# Redesigning a minibinder against a Eubacteriales methyltransferase

The target was a methyltransferase from Eubacteriales, possibly a single domain of it.

Target sequence: MKKILIEVVCAATAKSYEFLLPAQMSVGVARKKIIEQIIAYEENEDLFQGTETILFCDMEQKEILNEKFTLEESGIYGGNRLILI

Starting binder: PSFEEREAAAEALAARTGNEGEVVFAPERGAVSREAVLEVGLAIVENYLRRAEEAGDDPEAERFFREKIERIRRDLREVRAQ

All structures and binding outcomes here were computed predictions, with no experimental measurements behind them.

## The approach loop and flanking helices

The first design made the binder swaps E22D and V23A. Glu22 had formed a salt bridge with target Lys33 and a backbone hydrogen bond to Lys3, while Val23 lay against target Phe19, Leu21, Met25 and Lys33. It scored level with the starting binder, which remained the template, the best design so far. Asp22 kept the bridge but lost the hydrogen bond, and the smaller Ala23 rested only on target Lys33.

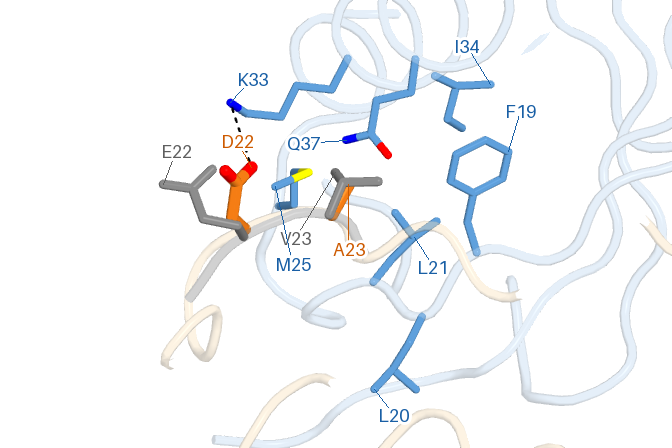
V23A and E22D near target Phe19, Met25 and Lys33, with old side chains gray, new ones orange and target residues blue. These views use one predicted model apiece and draw its polar contacts as dashes; some don't hold up in repeat predictions, and the text doesn't count them.

Next came E7D in helix 1 and L38F in helix 2. Binder Glu7 had leaned on target Leu5, and Leu38 had grazed target Ala11 and Ile85. The pair scored below the template. Phe38 settled onto both neighbors, but Asp7 and binder Phe3 lost target Leu5. Weaker packing there may have mattered, although neither swap was tested alone.

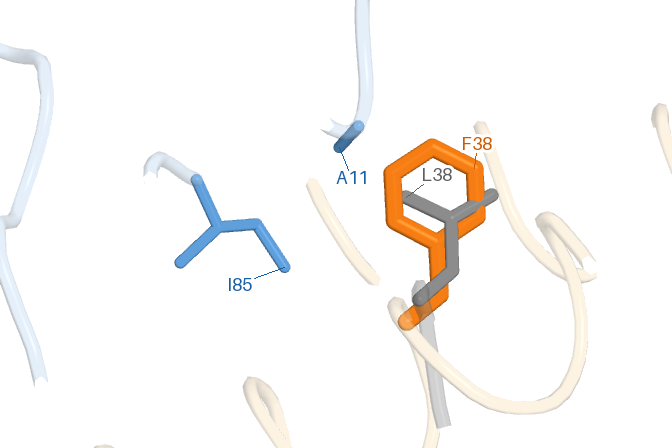
L38F beside target Ala11 and Ile85.

V37L and K68R enlarged two side chains. Val37, in helix 2, had sat against target Val9, Ala11 and Ile83. Lys68, in helix 3, had touched target Leu55 and hydrogen-bonded to the backbone of Thr53 and Ile85. This design also scored below the template. Both replacements kept those partners, but binder Val23 and Phe25 lost backbone hydrogen bonds to target Gln37, perhaps because the added bulk nudged the binder.

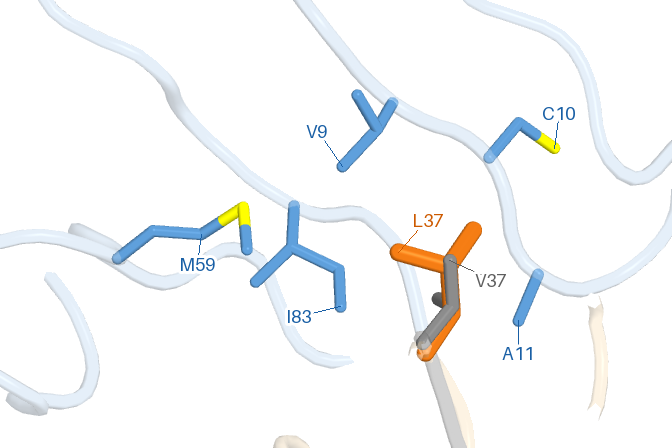
V37L among target Val9, Ala11 and Ile83.

## The paired strand and outer helices

F3L was combined with F25K. In helix 1, Phe3 had covered target Leu5, Gly78 and Gly79; on the strand, Phe25 had met target Tyr17, Phe19 and Tyr41. The result fell below the template. Leu3 reached only target Gly78, and Lys25 left the aromatic patch for a salt bridge with target Glu18. That charge pair probably could not repay the hydrophobic packing lost across both sites.

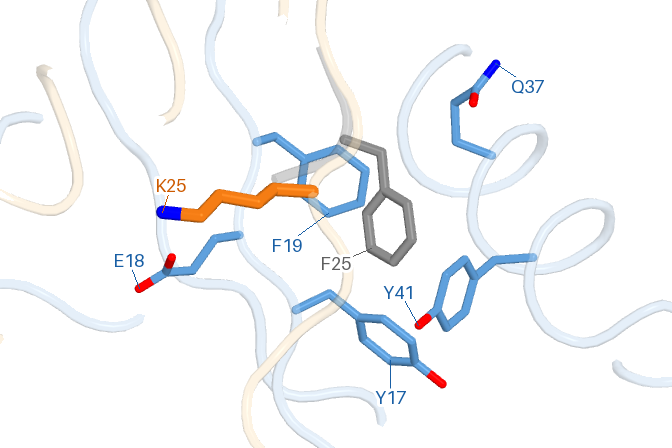
F25K with target Tyr17, Glu18, Phe19 and Tyr41.

P27A and E28D changed neighboring strand positions. Pro27 had shared a backbone hydrogen bond with target Glu18. Glu28 had touched target Lys15, Tyr17 and Tyr41, with a salt bridge to Lys15 and a hydrogen bond to Tyr41, near the like-charged Glu42. The design scored above the template and replaced it. Those bonds all survived, while Asp28 packed only against target Tyr41, so the contacts did not explain the gain. Alanine may suit a paired strand better than proline, whose ring restricts the backbone.

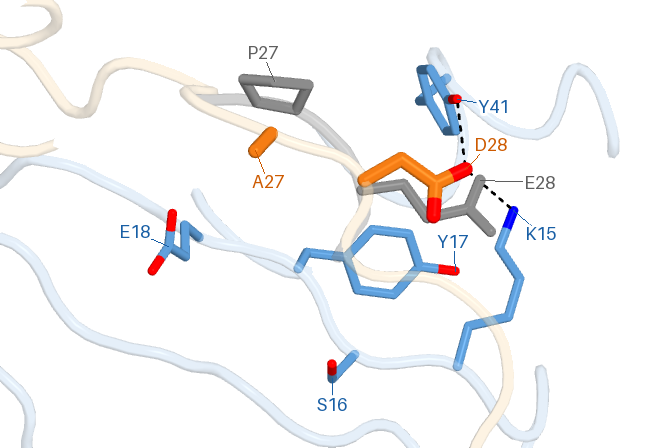
P27A and E28D opposite target Lys15, Tyr17, Glu18 and Tyr41.

On this new template, R71E reversed the charge of a helix 3 residue with no lasting target contact. It scored about the same and was set aside. Glu71 reached target Thr51 while binder Phe65 lost target Ile64, possibly an even trade.

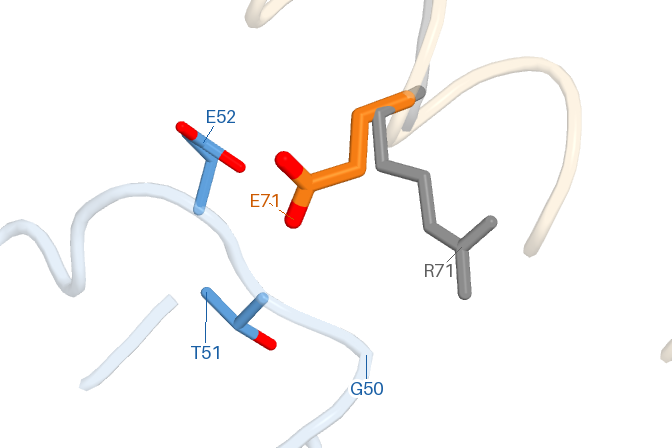
R71E near target Gly50, Thr51 and Glu52.

R29V and G30K followed. Both original residues had paired with the backbone of target Ser16, and Arg29 had also stretched along Ser16, Tyr17 and Glu18, forming a salt bridge with the last. This combination scored below the template. Val29 instead met target Lys15, Tyr17 and Tyr41, binder Asp28 lost its salt bridge and hydrogen bond, and Ala27 lost its backbone pairing. The strand appeared to have slipped out of alignment.

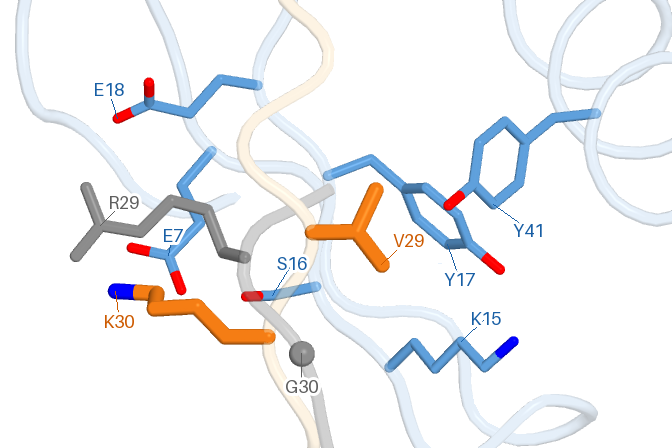
R29V and G30K alongside target Lys15, Ser16, Tyr17 and Glu18.

D28E restored glutamate where the binder's aspartate had bonded to target Lys15 and Tyr41. The design scored on a par with the template, so Asp28 stayed. Glu28 kept both bonds and regained packing against target Lys15 and Tyr17. Since either acid served, the earlier gain probably came from P27A.

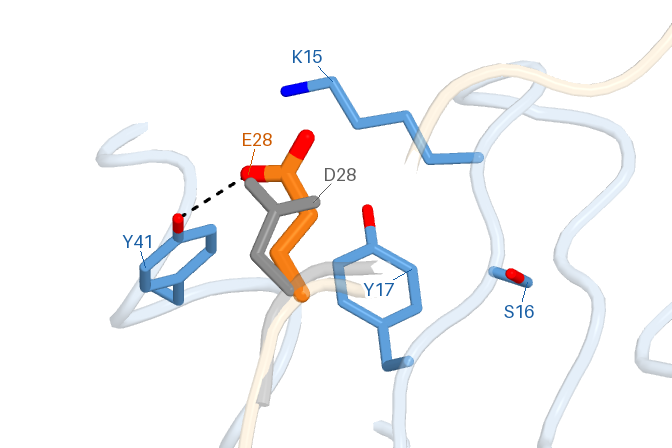
D28E beside target Lys15, Tyr17 and Tyr41.

F25L replaced the binder ring lying against target Tyr17, Phe19 and Tyr41. It scored about even, and the template stood. Leu25 lost target Tyr17 but held the other two, suggesting that a nonaromatic hydrophobic side chain was enough here.

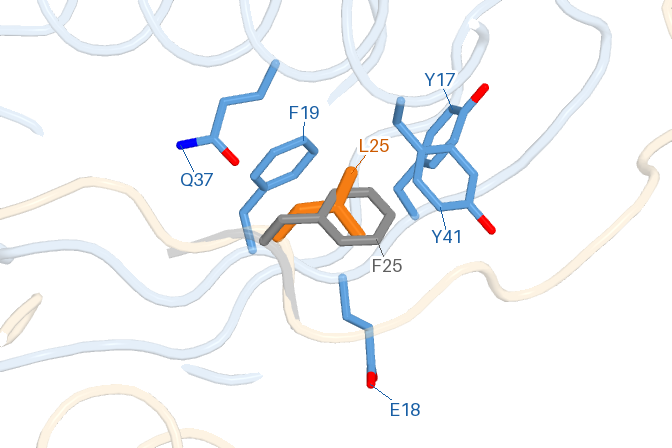
F25L facing target Tyr17, Phe19 and Tyr41.

F25L was then paired with A43E, at a helix 2 position that had no steady target partner. Again the design scored level with the template and was not kept. Leu25 now touched all three target aromatics, and Glu43 formed a salt bridge with target Lys62. Such a bridge may add little when water competes for both charges.

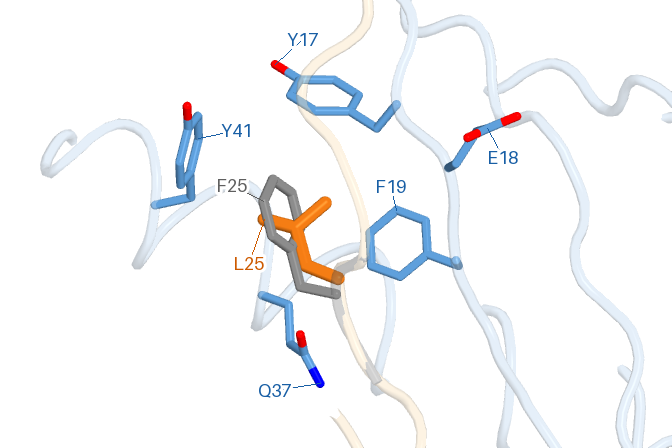
F25L, in the design with A43E, near target Tyr17, Phe19 and Tyr41.

## The face of helix 2

V37Q and R51H altered the valine resting on target Val9, Ala11 and Ile83 and the arginine bridging to target Glu63. They scored alongside the template, which stayed. Gln37 kept only target Val9, His51 made no stable contact, and binder Tyr48 lost its hydrogen bond to target Glu63. The contacts did not explain this tolerance.

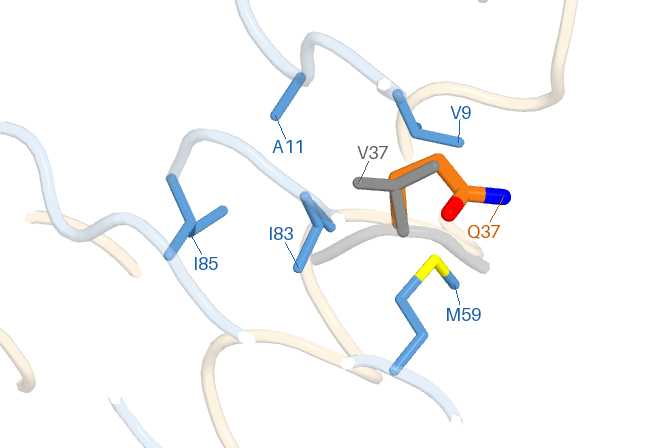
V37Q near target Val9, Ala11 and Ile83.

Another design joined I44V with R51F. Ile44 had touched target Cys57 and Lys62, and Arg51 had paired with target Glu63. It scored much like the template and was dropped. Val44 retained only target Lys62, Phe51 found no partner, and binder Tyr48 again lost its bond to target Glu63. The Arg51 salt bridge therefore seemed dispensable.

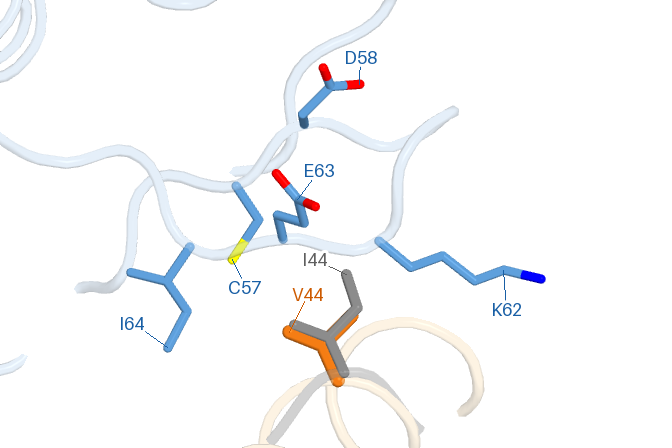
I44V beside target Cys57 and Lys62.

## The approach loop and helix 1

E22D was tried alone, shortening the loop acid that bridged to target Lys33. This design scored above the template and became the new one. Asp22 made the same bridge, leaving the gain unexplained by contacts, though a shorter side chain may give up less freedom on pairing. In the first design, on an earlier template, V23A may have offset this benefit.

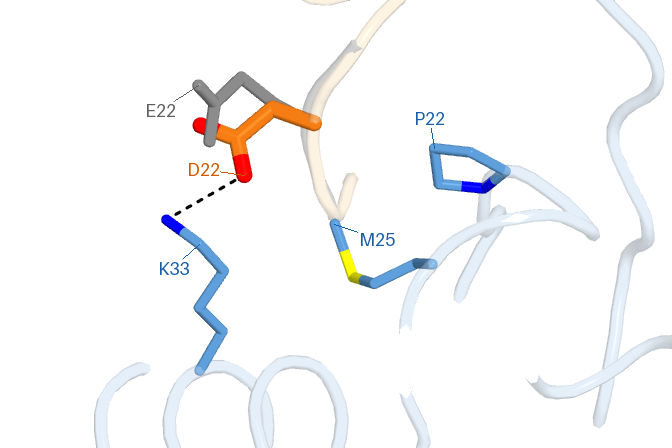
E22D near target Pro22, Met25 and Lys33.

E7D returned, now with the strand swap A31G. Binder Glu7 had rested on target Leu5, and Ala31 had only brushed target Ala14 and Lys15. The design scored below the template. The binder shifted, with Asp7 losing target Leu5 and Phe3 leaving target Gly78 and Gly79. Aspartate may be too short here or less favorable in a helix, though glycine could also have loosened the strand.

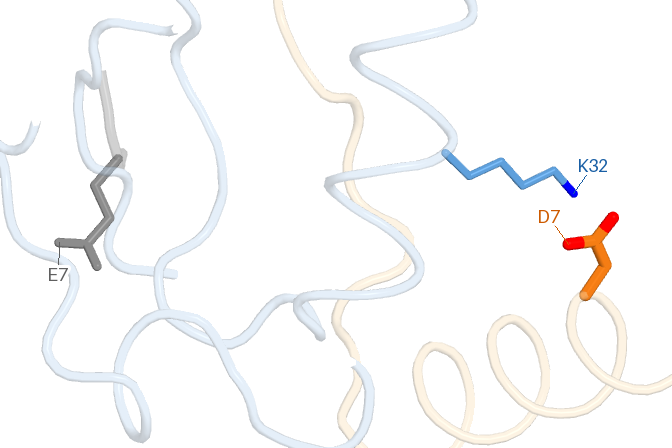
E7D with target Lys32, the old binder overlaid on the new pose.

R6K came with L38D. Arg6 had lain against target Glu18 in a salt bridge, while Leu38, in helix 2, had scarcely reached target Ala11. Together they scored below the template. Lys6 preserved the bridge, Asp38 had no steady partner, and binder Val37 lost target Ile83. A charge beside that hydrophobic patch was a plausible cause, but the two effects were not separated.

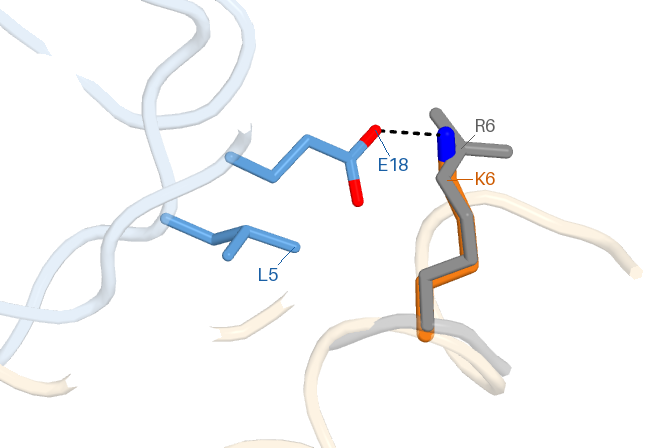
R6K beside target Leu5 and Glu18.

A10K put a long, charged side chain where a helix 1 alanine had sat against target Leu20. It scored below the template. Lys10 made no lasting contact, binder Phe3 lost all its partners, and binder Ala9 and Leu13 met target Tyr41. Lysine probably did not fit the snug site and displaced the helix.

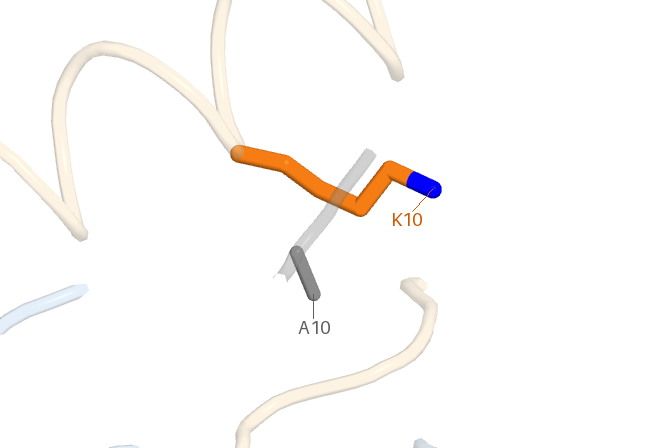
A10K with the old binder overlaid on the new pose and no target residue close enough to draw.

## What this target wants from a binder

The best design carried E22D, P27A and E28D. It scored far above the starting binder, and its interface was predicted with confidence.

Final binder: PSFEEREAAAEALAARTGNEGDVVFAADRGAVSREAVLEVGLAIVENYLRRAEEAGDDPEAERFFREKIERIRRDLREVRAQ

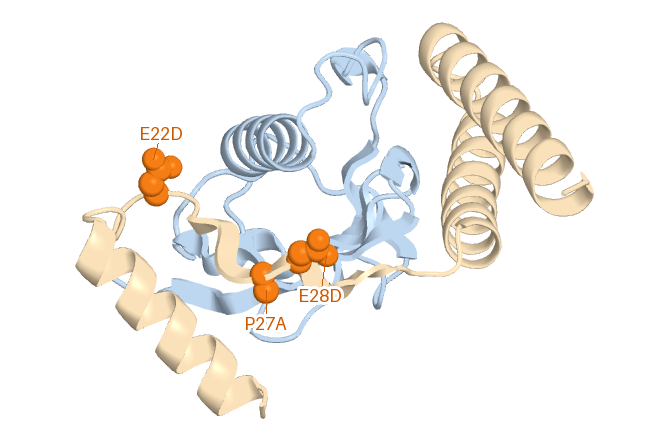
The final complex, with the target pale blue, the binder pale orange and changed side chains as orange spheres.

The predictions favored a binder strand, residues 24 to 30, paired with the backbone of target Ser16, Glu18 and Leu20. Alanine appeared preferable to proline at binder position 27, and either acid served at 28. Aspartate beat glutamate at 22, opposite target Lys33. Phenylalanine or leucine suited position 25 against the target's aromatic patch, with Val23 covering hydrophobic surface nearby.

In helix 1, the models favored small Ala10 against target Leu20, and the best design kept Phe3 and Glu7 on target Leu5. Binder Tyr48, Phe64, Phe65 and Ile72 supplied further packing but were never varied. Positions 43, 44, 51 and 71 tolerated the swaps tried.

For predicted binding, the clearest thing to avoid was lysine at 10. Evidence from paired swaps also argued, less firmly, against shortening residues 3 or 7, placing a charge at 25, replacing Leu38 with phenylalanine or aspartate, enlarging 37 and 68 together, or disturbing Arg29 and Gly30.